Client: My target is an anti-sigma factor antagonist from Actinomycetes: MTEPDLTVDQQIHEAGPVLLKVTGELDHHTAPRLTQALEDIHLSPGTALVVDLCDLTYCDSTGITVLVTAYQRAEAAGSSFSLAGLGRDLTRMFQTVGLDQVFALHPTTDAAVAAVRH

My starting nanobody is: QLQLVESGGGLVQAGGSLRLSCTASGRTNHMGWFRQGPGKEREFVALIRRRRGSTYYADSVKGRFTISRDNAKNTLYLQMNSLKSEDTAVYYCAAAKMVIGGYFLADYWGKGTRVTVSS

Backbone model:
Amino acid sequence: MTEPDLTVDQQIHEAGPVLLKVTGELDHHTAPRLTQALEDIHLSPGTALVVDLCDLTYCDSTGITVLVTAYQRAEAAGSSFSLAGLGRDLTRMFQTVGLDQVFALHPTTDAAVAAVRH
Amino acid sequence: QLQLVESGGGLVQAGGSLRLSCTASGRTNHMGWFRQGPGKEREFVALIRRRRGSTYYADSVKGRFTISRDNAKNTLYLQMNSLKSEDTAVYYCAAAKMVIGGYFLADYWGKGTRVTVSS
């Protein structure tokens, strides 16, 4: 059975934020799929984007660059951007390399959504 | 609960070869080998991605070790050639749900298999 290397699912949370779930392997070959999905999302003041990484299994520097670029686009648009679905080990890795200085990090999408409403 | 069981360790003379195996009790994502020498910290040896099958090696073993996997058998292999005394270590099989930024975020570890390289 052949599975796609990366899938990107968009949903609107009932509280309003856009949830973008990234599943699989994010690298040079798959990054264009995520980039396109991110560019298709309208960002403006009062909007919120939560990228869920709970089923992301691989991410290289190209993938990290896509996420940083999306963060920068959201900042420029006055929109909220955060990452969700980070377990303890992934959160610690982000903190070690300083990515927690860029991204708001949450263990679940529910936590990320709650943080947006406050 | 995923279990990982290594086998194939032993005593081998420098310059020799040895093949390690690791059988997983179920489907795994990325897999890798780590090792811990006497009095040293555990260090990365090699990994293999599930989907693309790409392999990555520590500089100290590149060109001498080959990682491979048989997904149908849930088995990971490490072919070790041109062994040196500094390769003496307990070798651990690991499974990770996530590899990110060059970090292998292991979820599961085997008990290890001892490799001793005599000069």

How does it sit?

Consultant: Binder residues 98 to 101 run alongside target Thr57 to Cys59, pairing backbones, while binder Ile100 meets hydrophobic target Leu90, Met93 and Phe94. Binder Arg49, Arg51 and Arg52 engage an acidic target patch: Glu3, Asp5, Glu25 and Asp27. Numbering is sequential along each chain, not an antibody scheme. Every structure and outcome here is computed, not measured.

Client: Is binding preserved in the Lys97→Asp/Ile100→Tyr variant?

Consultant: Yes, essentially preserved in the prediction, so the start remains our reference, the best design so far. Tyr100 trades target Leu90 and Phe94 for Asp60 and Ile64, perhaps an even exchange, while Asp97 loses a hydrogen bond to target Cys54.

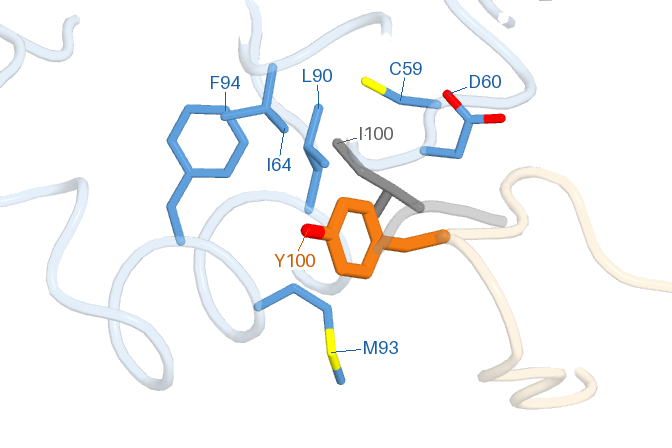
Ile100→Tyr near target Ile64, Leu90 and Phe94, with the old side chain gray, the new orange and target residues blue. In every panel, a dashed line is a polar contact in that particular model; a bond that most other predictions lack is treated as absent in the text.

Client: Is binding worse or better with Arg51→Trp/Met98→Trp?

Consultant: Far worse, as modelled. Trp51 cannot keep the salt bridge to target Glu3, and Trp98 extends to target Asp89, Leu90 and Met93. Lost charge or added bulk could be responsible.

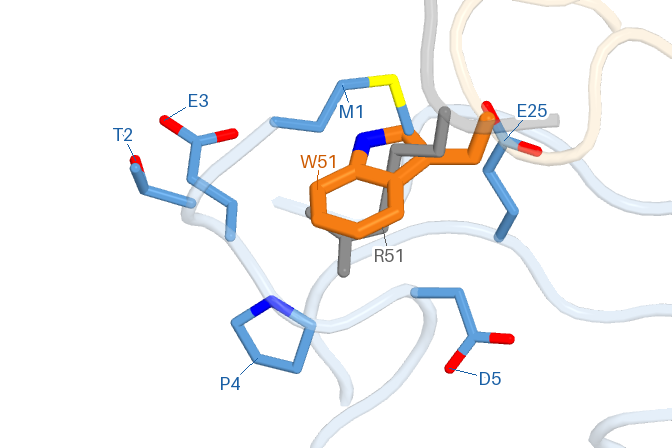
Arg51→Trp beside target Glu3, Asp5 and Glu25.

Client: Tell me if Arg49→Lys/Val99→Glu compromises binding.

Consultant: Yes, predicted binding is severely compromised, with no reliable placement of the nanobody. Lysine may not reproduce Arg49's bridges to both target Glu25 and Asp27, and glutamate puts charge where Val99 lay against target Tyr58.

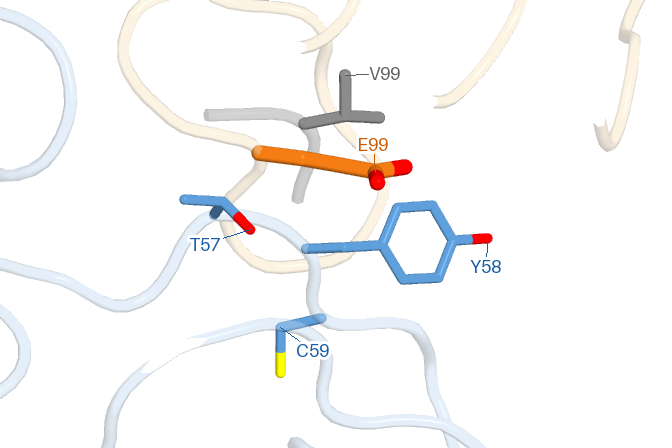
Val99→Glu laid onto the reference pose, with target Thr57, Tyr58 and Cys59.

Client: Any binding benefit from Arg27→Ala/Met98→Leu?

Consultant: Yes, a predicted benefit, making this the reference. Leu98 keeps target Leu56 and Thr57 and adds Leu90, plausibly a better hydrophobic fit. Binder position 27 has no lasting contact either way, though its contribution can't be excluded.

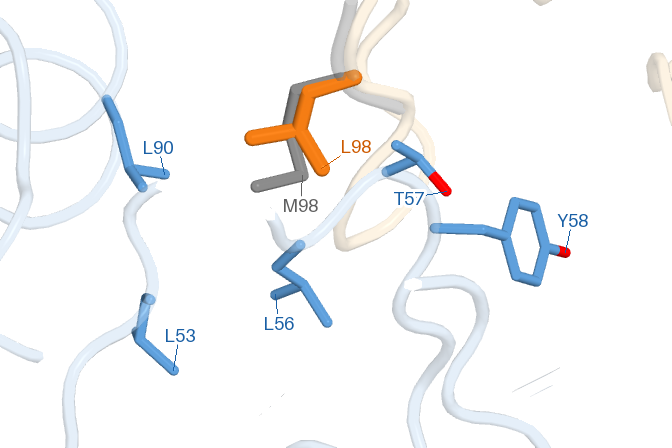
Met98→Leu among target Leu56, Thr57 and Leu90.

Client: For Gly101→Leu, which way does binding move, if at all?

Consultant: Upward: predicted binding improves, and this becomes the reference. The backbone hydrogen bond to target Cys59 survives, and the new side chain reaches target Asp60, Ser61 and Ile64, apparently covering surface that glycine leaves bare.

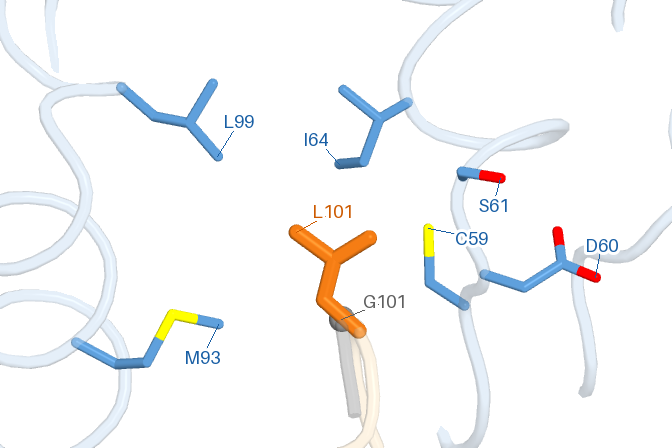
Gly101→Leu with target Cys59, Asp60, Ser61 and Ile64.

Client: Is binding preserved with His30→Ser/Leu101→Ile?

Consultant: No, it's predicted to fall sharply, and no dependable pose emerges. Serine may be too short for His30's hydrogen bond to the target Thr57 backbone. Isoleucine branches nearer the backbone than leucine and might disturb pairing with target Cys59.

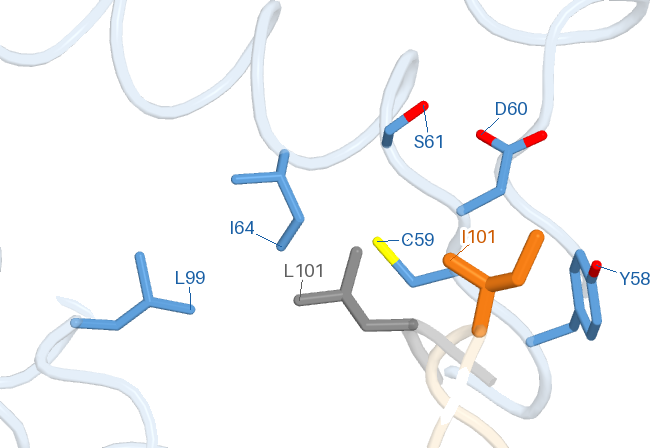
Leu101→Ile near target Cys59, Ser61 and Ile64.

Client: Is binding worse or better with Arg51→Tyr/Leu101→Trp?

Consultant: Much worse, by prediction. Tyr51 gives up salt bridges to target Glu3 and Asp5. Trp101 keeps its backbone bond but leaves target Asp60 and Ser61 for Met93, Val97 and Leu99. Either substitution could be costly.

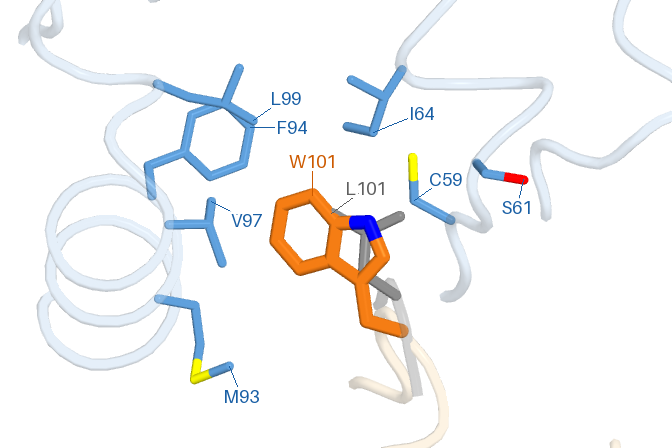
Leu101→Trp among target Ile64, Met93, Val97 and Leu99.

Client: Tell me if Arg52→Thr/Val99→Asn compromises binding.

Consultant: Yes, badly in the prediction, which leaves the pose uncertain. Threonine cannot replace Arg52's salt bridges to target Asp5 and Asp27. Polar asparagine probably suits backbone pairing and target Tyr58's ring less well than valine.

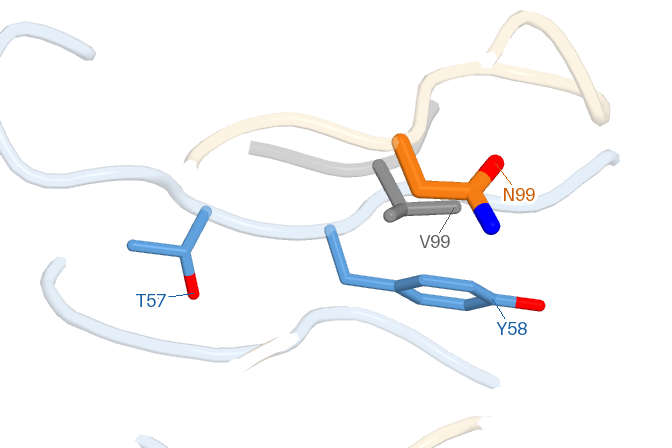
Val99→Asn beside target Thr57 and Tyr58.

Client: Any binding benefit from Arg49→Met/Arg51→Tyr?

Consultant: None. It's a large predicted liability. Met49 still touches target Tyr58, and Tyr51 target Glu25, but both lose their salt bridges. This suggests the acidic patch needs positive charge as well as contact.

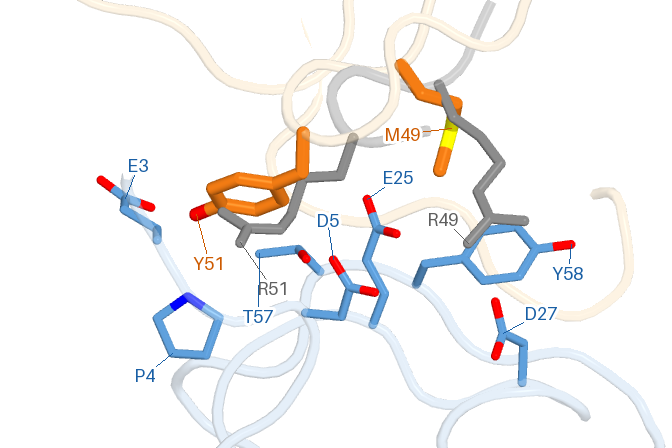
Arg49→Met/Arg51→Tyr with target Glu3, Asp5, Glu25, Asp27 and Tyr58.

Client: For Arg50→Trp/Ala106→Ile, what is the direction of any change?

Consultant: Upward: computed binding improves, and both join the reference. Neither new residue holds a steady target contact. Binder Asn29 gains target Thr57 and binder Leu105 gains target Asp89, but binder Arg51 and Lys97 lose contacts, so the interface doesn't clearly explain the gain.

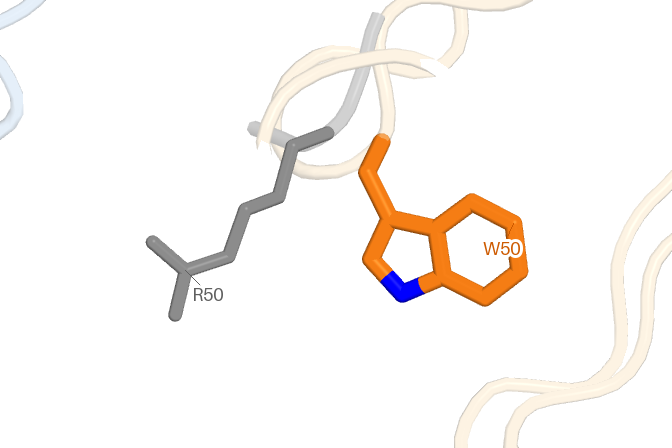
Arg50→Trp, with no target residue close enough to draw.

Client: True or false: Trp50→Arg/Leu98→Val would boost affinity.

Consultant: False; predicted affinity goes down. Arg50 forms a salt bridge to target Glu3, but the shorter Val98 keeps only target Thr57, losing Leu56, Tyr58 and Leu90. The cause could be valine's fit, the loss of Trp50, or both.

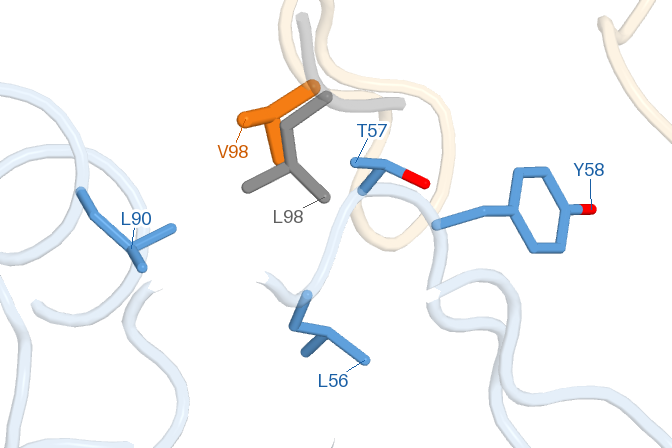
Leu98→Val with target Leu56, Thr57, Tyr58 and Leu90.

Client: Is binding preserved in the Lys97→Arg variant?

Consultant: Yes, essentially preserved as modelled, and the reference stands. Both positive side chains merely graze target Leu56 and Thr57, with arginine also brushing Asp89.

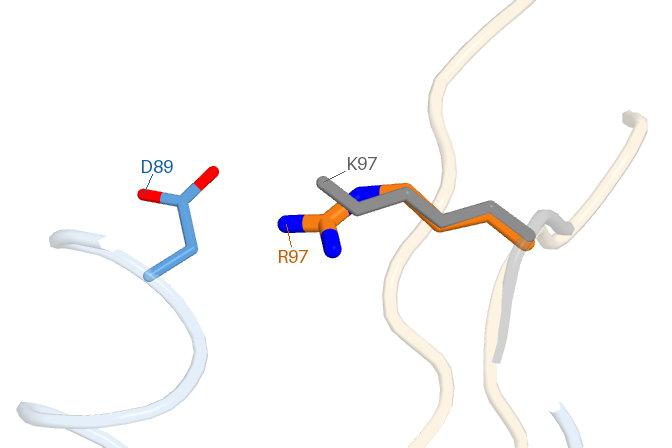
Lys97→Arg near target Asp89.

Client: Is binding worse or better with Lys97→Arg/Phe104→Ile?

Consultant: Neither; predicted binding is about unchanged, so the pair isn't kept. Arg97 now forms a salt bridge to target Asp89, perhaps too exposed to add much. Binder position 104 has no stable contact before or after.

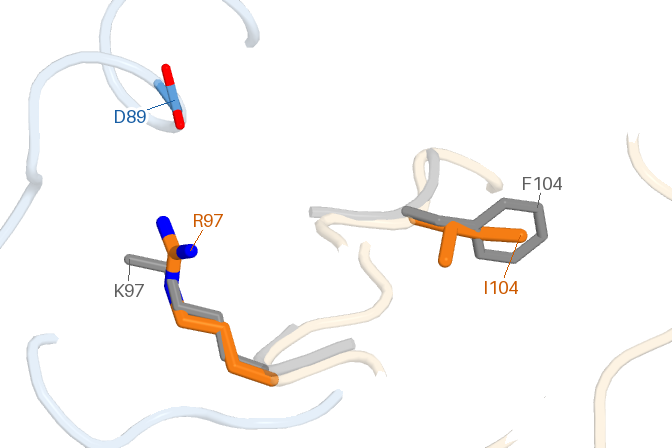
Lys97→Arg/Phe104→Ile with target Asp89.

Client: Tell me if Leu98→Ser compromises binding.

Consultant: No, predicted binding is intact, though no better, so the reference stays. Ser98 touches only target Thr57, but binder Ile100 picks up target Leu56 and Tyr58 while releasing Phe94, which may compensate.

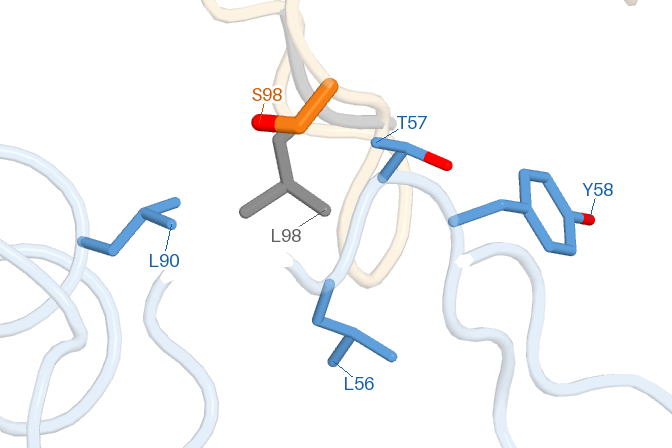
Leu98→Ser with target Leu56, Thr57, Tyr58 and Leu90.

Client: Any binding benefit from Leu98→Ser/Phe104→Ile?

Consultant: Yes, a predicted benefit, and the pair enters the reference. Contacts shift just as with Ser98 alone, and Ile104 makes no steady one, so they don't explain it. Comparison with the previous round suggests Ile104 helps alongside Ser98, possibly by shaping the loop, although it shows no benefit alongside Arg97.

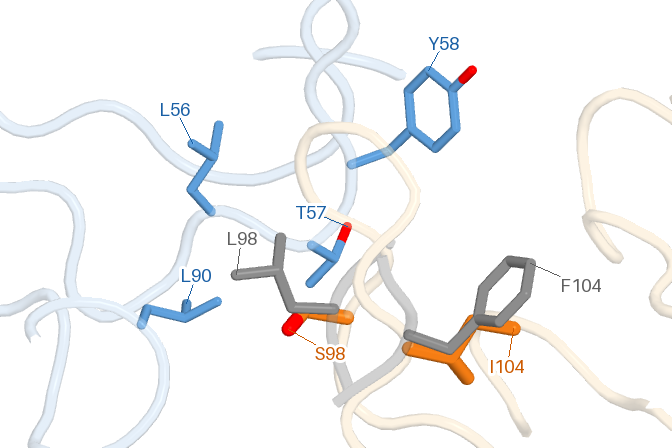
Leu98→Ser/Phe104→Ile with target Leu56, Thr57, Tyr58 and Leu90.

Client: True or false: Arg49→Gly/Tyr56→Leu would boost affinity.

Consultant: False; predicted affinity drops steeply. Gly49 loses the salt bridges to target Glu25 and Asp27, and binder Leu56 lacks the hydroxyl for hydrogen bonding to target Tyr58. Binder His30 also loses its bond to target Thr57.

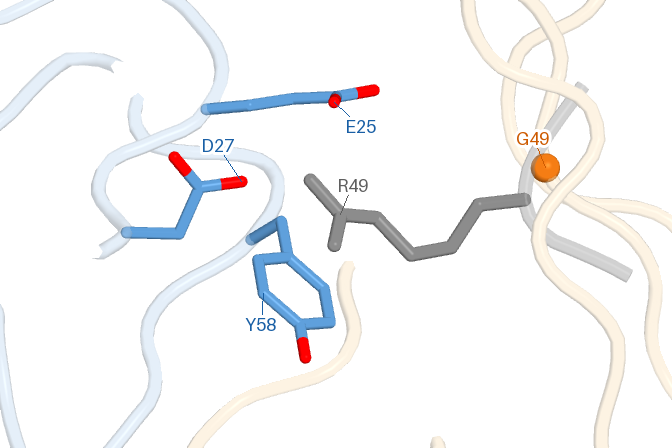
Arg49→Gly beside target Glu25, Asp27 and Tyr58.

Client: Which design comes out best overall?

Consultant: The one carrying Arg27→Ala/Arg50→Trp/Met98→Ser/Gly101→Leu/Phe104→Ile/Ala106→Ile. It is predicted to bind far better than the start, with a confidently modelled interface. Its sequence is: QLQLVESGGGLVQAGGSLRLSCTASGATNHMGWFRQGPGKEREFVALIRWRRGSTYYADSVKGRFTISRDNAKNTLYLQMNSLKSEDTAVYYCAAAKSVILGYILIDYWGKGTRVTVSS

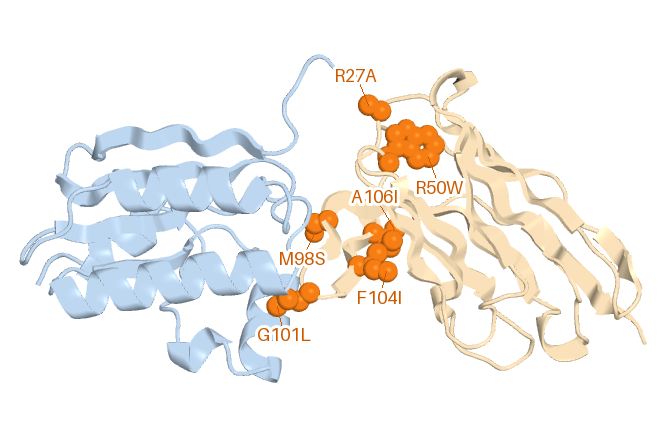
The whole final complex, target pale blue and binder pale orange, with side chains that differ from the start as orange spheres.

Client: What does this target want from a binder?

Consultant: The predictions favor arginines at binder positions 49, 51 and 52 facing the acidic patch, with binder His30 and Tyr56 hydrogen bonding to target Thr57 and Tyr58 respectively. They also favor a hydrophobic stretch: binder Val99 paired with the target backbone, Ile100 against target Leu90 and Met93, and Leu101 reaching target Ile64. Leu101 is the one gain shown by a lone substitution. Binder position 98 accepts leucine or serine, and residues without steady contacts may matter too.

They disfavor replacing those arginines or hydrogen-bonding residues, making binder position 99 polar or charged, putting isoleucine or tryptophan at 101, and putting valine or tryptophan at 98. Each of those warnings comes from paired substitutions, so the individual blame is uncertain.